The target was the ATP synthase epsilon chain of Acinetobacter baumannii: MATMQCDVVSVKESLYSGAVTMLIAKGAGGELGILPGHAPLVTLLQLGPIRVLLENGTEEIVYVSGGVLEVQPHVVTVLADTAIRADNLDEAAILEARKNAEQLLANQKSDLDSAAALAALAETAAQLETIRKIKNRAQ

The starting design was a 68-residue minibinder: MKYKIKGYDVEILRDEDFKIIQFIVRVKSPKEIKEVQKAIKELFDMYKKAFPDYDVVQSFLNEDEKAN

Folding the sequences together gives this model.
Amino acid sequence: MATMQCDVVSVKESLYSGAVTMLIAKGAGGELGILPGHAPLVTLLQLGPIRVLLENGTEEIVYVSGGVLEVQPHVVTVLADTAIRADNLDEAAILEARKNAEQLLANQKSDLDSAAALAALAETAAQLETIRKIKNRAQ
Amino acid sequence: MKYKIKGYDVEILRDEDFKIIQFIVRVKSPKEIKEVQKAIKELFDMYKKAFPDYDVVQSFLNEDEKAN
């Protein structure tokens, strides 16, 4: 078997649906490469890129902010909290958001401000990682 | 490339086109996944450090699960 059915969906939309040769995602226990015939697995997703490799030798890359990965031997599903295709990420806006979060952390006056700033730093780091993947994409 | 690590057969495959290094381990059940992750962690982390431009990933193929 060379392919499996893959669905990457968020609350708002389907970002990918079709046959794939591999899905790469950050699971709770480390980064996973899901192939046809993979052992069943359900895990929470960490912030970061989802890479979907297609039979024609191309790939699709989606940023997810979290969610659930569900794996069966010939079906893989990503149920994302929020998701955006990597081509739609705005690097300049992400760099500005990171700068704003760094400034907020430096000037913090409460634990709530610190938690929000740290969350923004984690998300922008994961989005920048995703942008790097699109820049290094096969083809 | 193949290794035996704590009784597990670990196959490492390199895909230059997608920049993926894949650790393939066949498991008897999903319950073994955490033990395998522990067993390969040192080698897995060494590969991530040595190949920073690659996605180094883990894949757990079901050895004993039957299609029904």

The site centred on the target strand at E31 to G33 and the following loop, L35 to P40. The binder's fourth strand paired with this stretch through backbone hydrogen bonds. Nearby, target M22, I24 and L53 offered nonpolar surface, and target R51 and K133 offered positive charge. All structures and binding changes were computed, and none was confirmed by measurement. Each round mutated the template, meaning the best binder so far.

In round 1, F18Y and L61W gave a weaker predicted complex. Y18, in a binder loop, added a hydrogen bond to the target G57 backbone but left target E59. On the fourth strand, W61 lay against target P36 and G37 instead of L35, and binder N62 lost its backbone bond to target G37. The bulky indole may have disturbed the pairing.

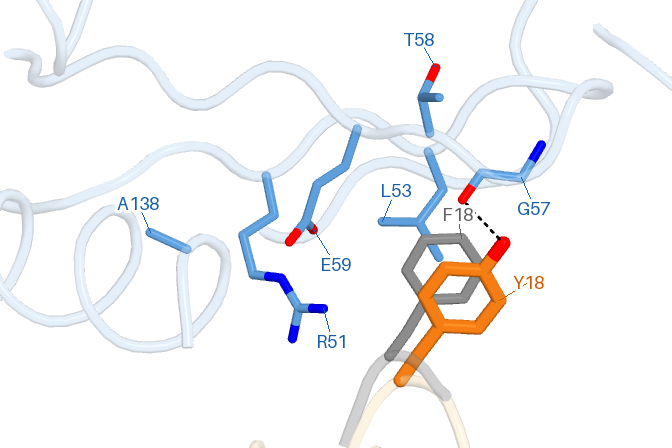
F18Y near target R51, L53, G57 and E59, with the old side chain gray, the new one orange and target residues blue. Dashes in these pictures mark polar contacts in a single prediction; the discussion ignores those that don't recur across predictions.

In round 2, the Q58L and S59I variant lost predicted strength against the template. L58 kept the backbone bonds to target E31 and G33. I59 touched target G33 and L35 but lacked the hydroxyl that had bonded to the G33 backbone, a plausible cost. Binder L61 also lost contact with target L35.

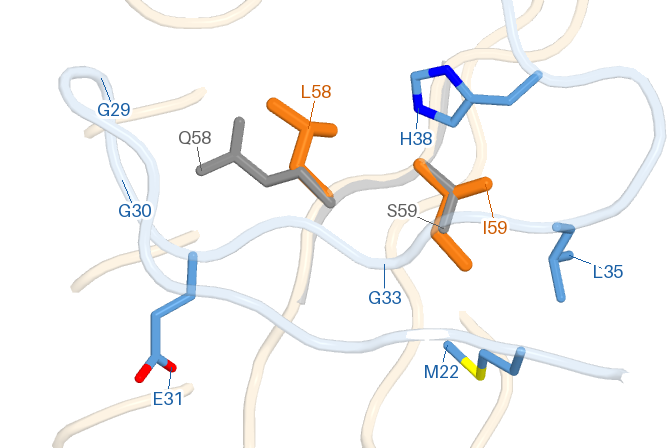
Q58L and S59I beside target E31, G33 and L35.

Following F18H and V57M in round 3, predicted affinity decreased. H18 exchanged contact with target E59 for a hydrogen bond to the target G57 backbone. M57 covered target I24 and E31 to G33 as valine had, while binder I20 and Q22 lost their packing against target M22.

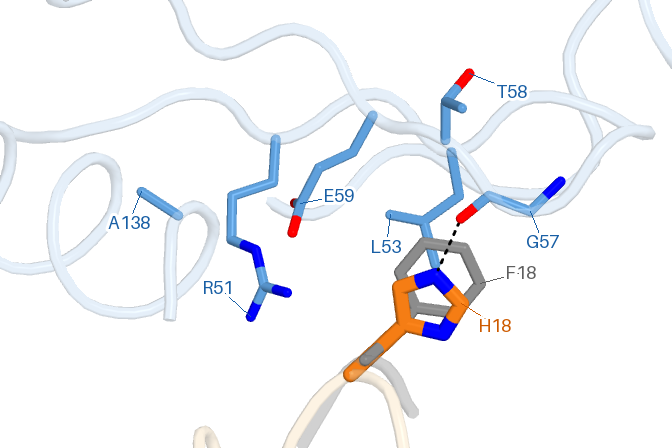
F18H beside target R51, L53, G57 and E59.

When round 4 introduced F18H with Q58S, the modelled complex was tighter, and this variant became the template. H18 again bonded to target G57 while resting on target L53, and S58 added a hydrogen bond to the target E31 backbone. The contrast with round 3 suggested that methionine had been a poor substitute for the compact, strand-favoring V57.

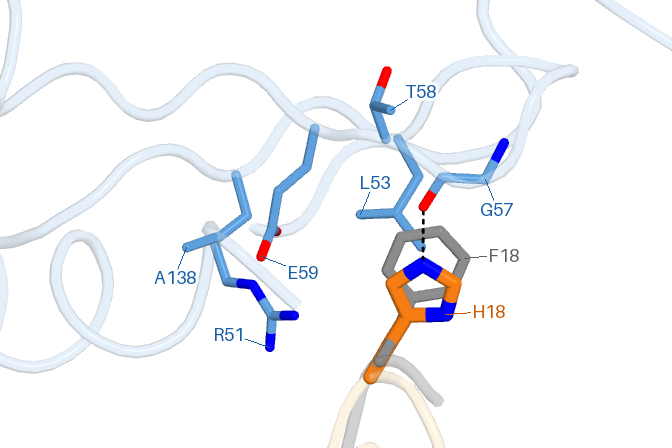
F18H with target R51, L53, G57 and E59.

In round 5, the N62Q variant gained slightly in predicted strength and was carried forward. Like asparagine, glutamine made a backbone bond to target G37 and lay against target A39, so the contacts did not explain the gain.

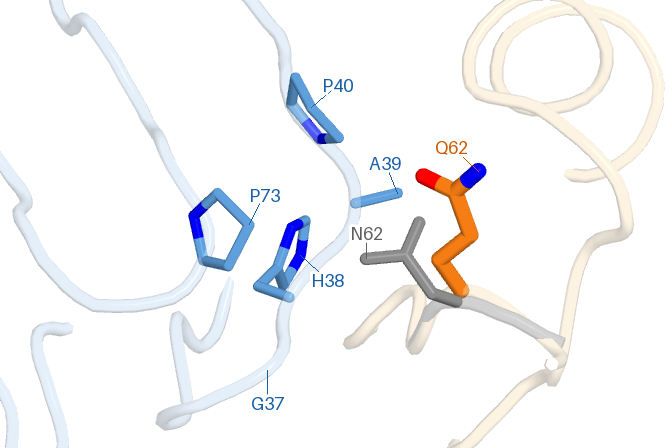
N62Q near target G37, H38, A39 and P40.

After A67V in round 6, predicted affinity was essentially maintained, and the template stayed. Neither residue at this position in the binder's tail made lasting contact with the target. New contacts from binder E65 to target G37 and H74 brought no evident benefit.

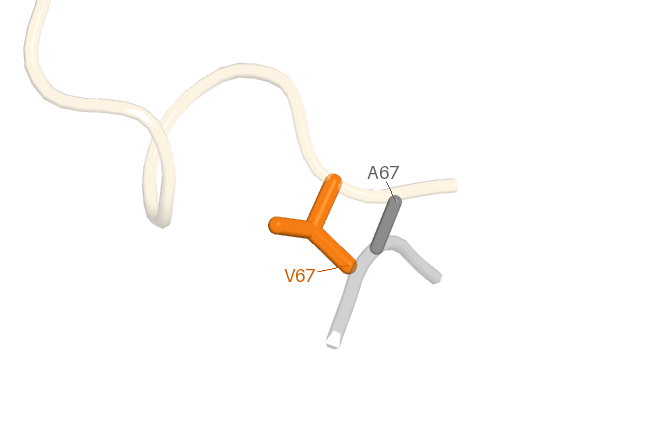
A67V, with no target residue close enough to draw.

With H18Y and D55Y in round 7, the computed complex was weaker. Y18 reproduced the histidine's contacts. Y55, on the fourth strand, lay against target I24, R51 and K133 but gave up aspartate's salt bridges to the latter two. Binder I20, I33 and L61 also lost packing, so either the missing charge or the added bulk could have contributed.

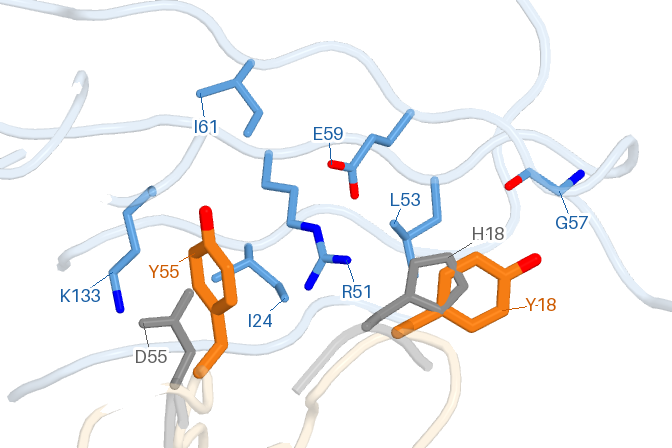
H18Y and D55Y among target I24, R51, L53, G57 and K133.

In round 8, the D55Y and V57D variant lost a great deal of predicted strength. The binder could not be placed reliably, so no new contacts could be assigned. The likely difficulty was that the pair removed the salt-bridging aspartate and put a charge where valine had covered target I24 and L32.

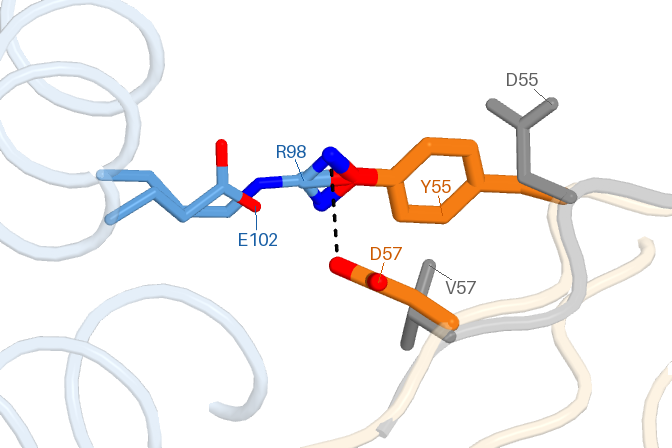
V57D and D55Y, with the old binder laid onto the new pose and target R98 and E102 drawn.

Following S58Q in round 9, expected affinity held about level, and S58 was retained. Glutamine kept the strand pairing and replaced serine's extra bond to target E31 with one to the target G29 backbone, also touching target L32. This neutral reversion pointed to H18 as the likelier source of the round 4 gain.

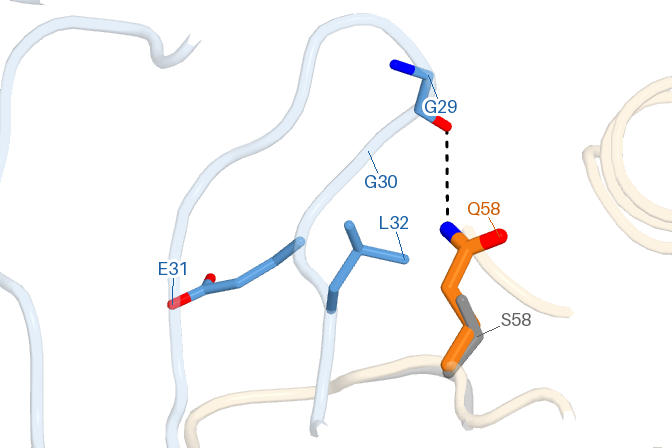
S58Q beside target G29, G30, E31 and L32.

When F60S and Q62I were introduced in round 10, the predicted complex was weaker. Both positions kept their backbone bonds, and I62 additionally reached target P40. Serine, however, could not replace the phenyl ring's packing against target L32 and H38, the more probable cause of the decline.

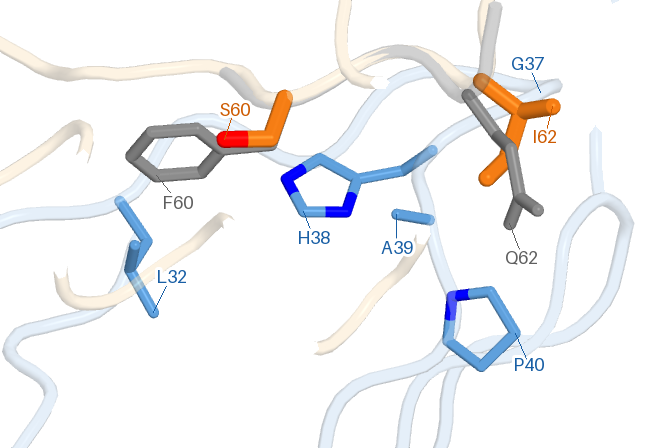
F60S and Q62I near target L32, H38, A39 and P40.

In round 11, the S58H and S59T variant roughly kept the template's predicted strength and was not adopted. H58 added packing against target G30 and L32, and T59 reached target L35 while preserving the bond to target G33. Losses elsewhere, including binder Q62 against target A39, may have offset these additions.

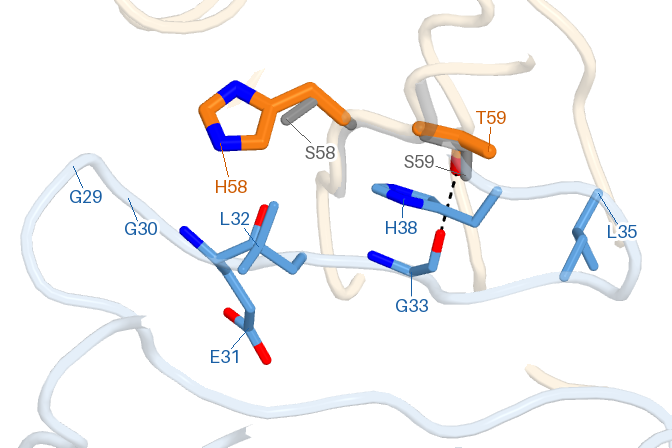
S58H and S59T along target G30 to G33 and L35.

Following S58Q and S59T in round 12, predicted affinity increased slightly, and both entered the template. Q58 made only the backbone pairing, while T59 bonded to target G33 and took over contact with target L35 from binder L61. Since S58Q alone had been neutral, threonine probably supplied the gain. It combined a hydroxyl, which isoleucine had lacked, with a methyl group for packing.

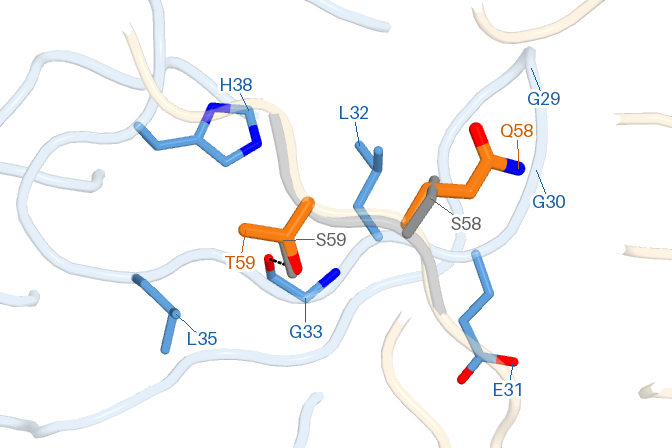
S58Q and S59T beside target E31, G33 and L35.

With Q22M and D55T in round 13, the modelled complex was about as tight as before, and neither was kept. On the binder's third strand, methionine packed against target M22, which glutamine had only grazed. T55 replaced the salt bridges to target R51 and K133 with hydrogen bonds and touched target I24, while binder H18 and I20 lost contacts with target R51.

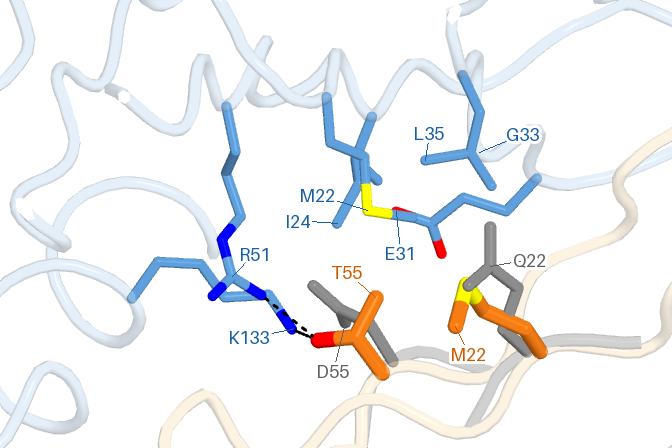
D55T and Q22M among target M22, I24, R51 and K133.

In round 14, D55T alone also kept about the same predicted strength, leaving the template unchanged. Threonine again hydrogen-bonded to target R51 and K133, and it removed a negative charge from beside target E31. That relief may have balanced the lost salt bridges, which appeared dispensable when a small polar residue engaged the same partners.

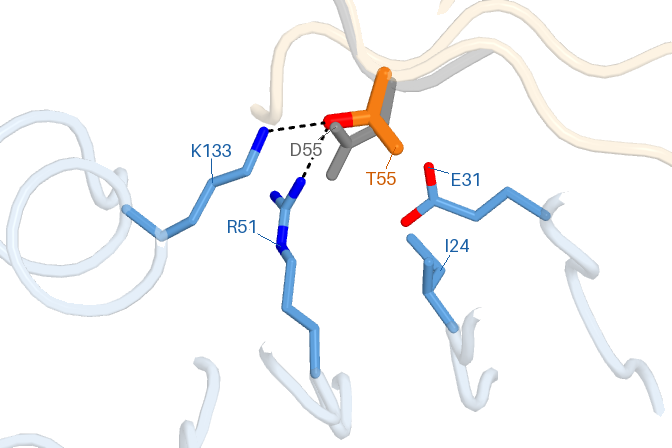
D55T near target I24, E31, R51 and K133.

After H18S and Q58D in round 15, predicted affinity fell sharply. S18 retained the backbone bond to target R51 but lost the ring's contacts with target L53 and G57. D58 preserved the strand pairing yet brought a carboxylate near target E31. Lost packing and charge repulsion were both plausible causes and could not be separated.

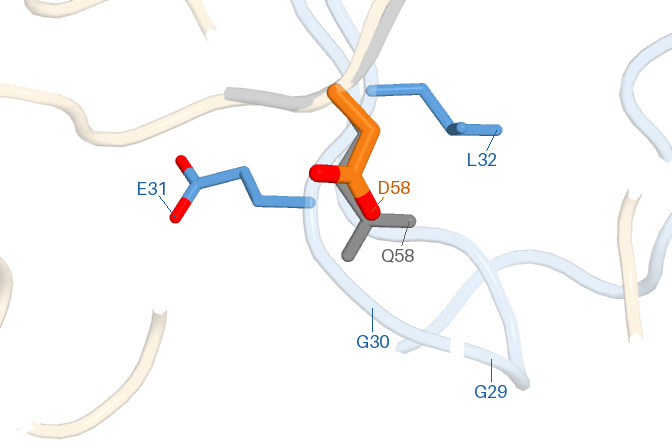
Q58D beside target G29, G30, E31 and L32.

When round 16 introduced I24V and Q62N, the computed complex was weaker. Binder position 24, on the third strand, had no persistent target contact before or after, and N62 made the same contacts as glutamine. The direction agreed with round 5, although the contacts again offered no explanation.

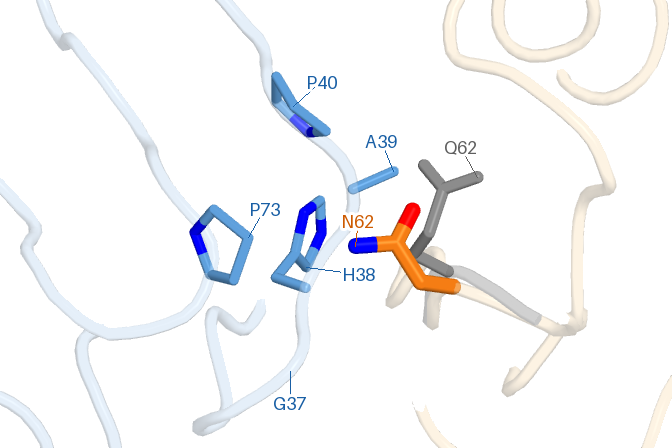
Q62N near target G37, H38, A39 and P40.

In round 17, A67V on the current template left predicted strength about the same and was not retained. The position still made no stable contact with the target, so the larger side chain apparently had nothing to cover.

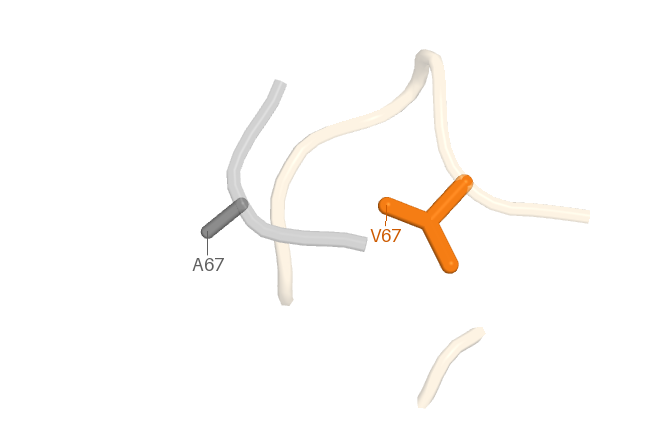
A67V, with the old binder laid onto the new pose and no target residue near enough to draw.

Following F44Y, K49I, E65A and K66P in round 18, predicted affinity increased slightly, and the set became the template. In the binder's first helix, F44 had only brushed target E31, whereas Y44, with its added hydroxyl, bonded to that residue's backbone. Position 49 in the same helix and loop positions 65 and 66 had no sustained target contact before or after. Y44 offered the most visible explanation but was not tested alone.

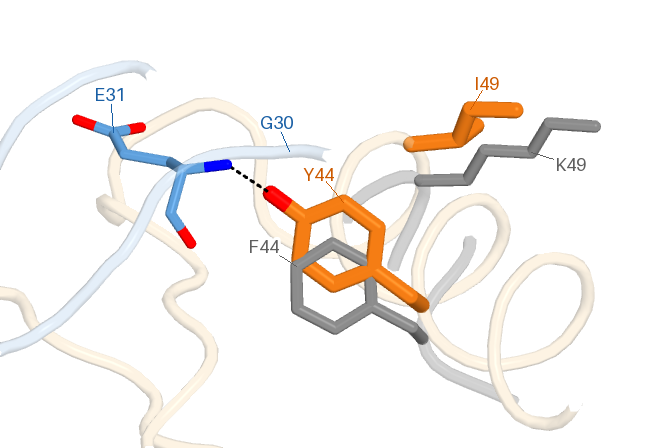
F44Y and K49I, with target G30 and E31.

With L13V and E42D in round 19, the modelled complex was essentially no tighter or weaker, and the template stayed. Neither position, in the binder's second strand and first helix respectively, engaged the target before or after. A salt bridge appeared between binder K48 and target E31 without evident benefit.

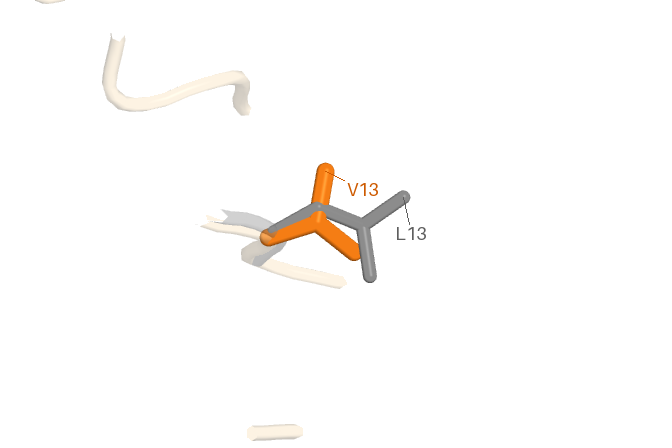
L13V, with no target residue within drawing range.

The best design overall came from round 18 and carried F18H, F44Y, K49I, S59T, N62Q, E65A and K66P. It was predicted to bind far better than the starting design, with a confidently modelled interface.

Its sequence was: MKYKIKGYDVEILRDEDHKIIQFIVRVKSPKEIKEVQKAIKELYDMYKIAFPDYDVVQTFLQEDAPAN

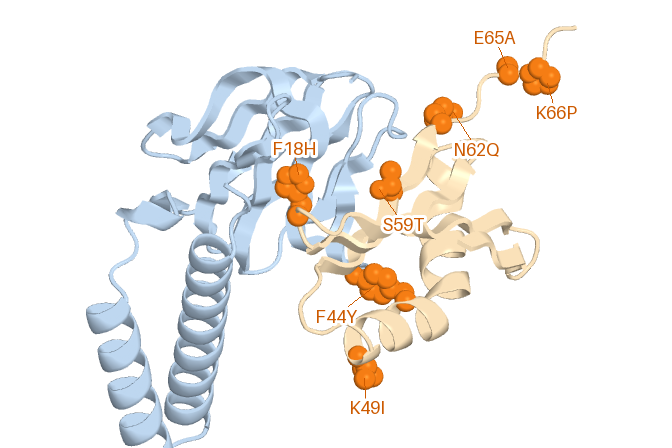
The whole final complex, with the target pale blue, the binder pale orange and side chains that differ from the start as orange spheres.

Overall, the predictions favored a binder strand whose positions 58, 60 and 62 paired with the backbone of target E31, G33, G37 and A39. Along it, they favored compact, nonpolar V57 against target I24 and L32, threonine at 59 to bond with target G33 and touch L35, and aromatic F60 against target L32 and H38. Glutamine was slightly preferred to asparagine at 62, position 58 accepted glutamine or serine, and position 55 accepted aspartate or threonine facing target R51 and K133. Off the strand, the preferred design placed histidine at 18 against target L53 and G57 and, with less certain benefit, tyrosine at 44 toward the target E31 backbone.

The predictions disfavored variants with aspartate at 57 or 58, serine in place of the rings at 18 or 60, no hydroxyl at 59, or bulkier residues at 55, 57 or 61. Each of these cautions came from paired mutations and therefore remained an inference.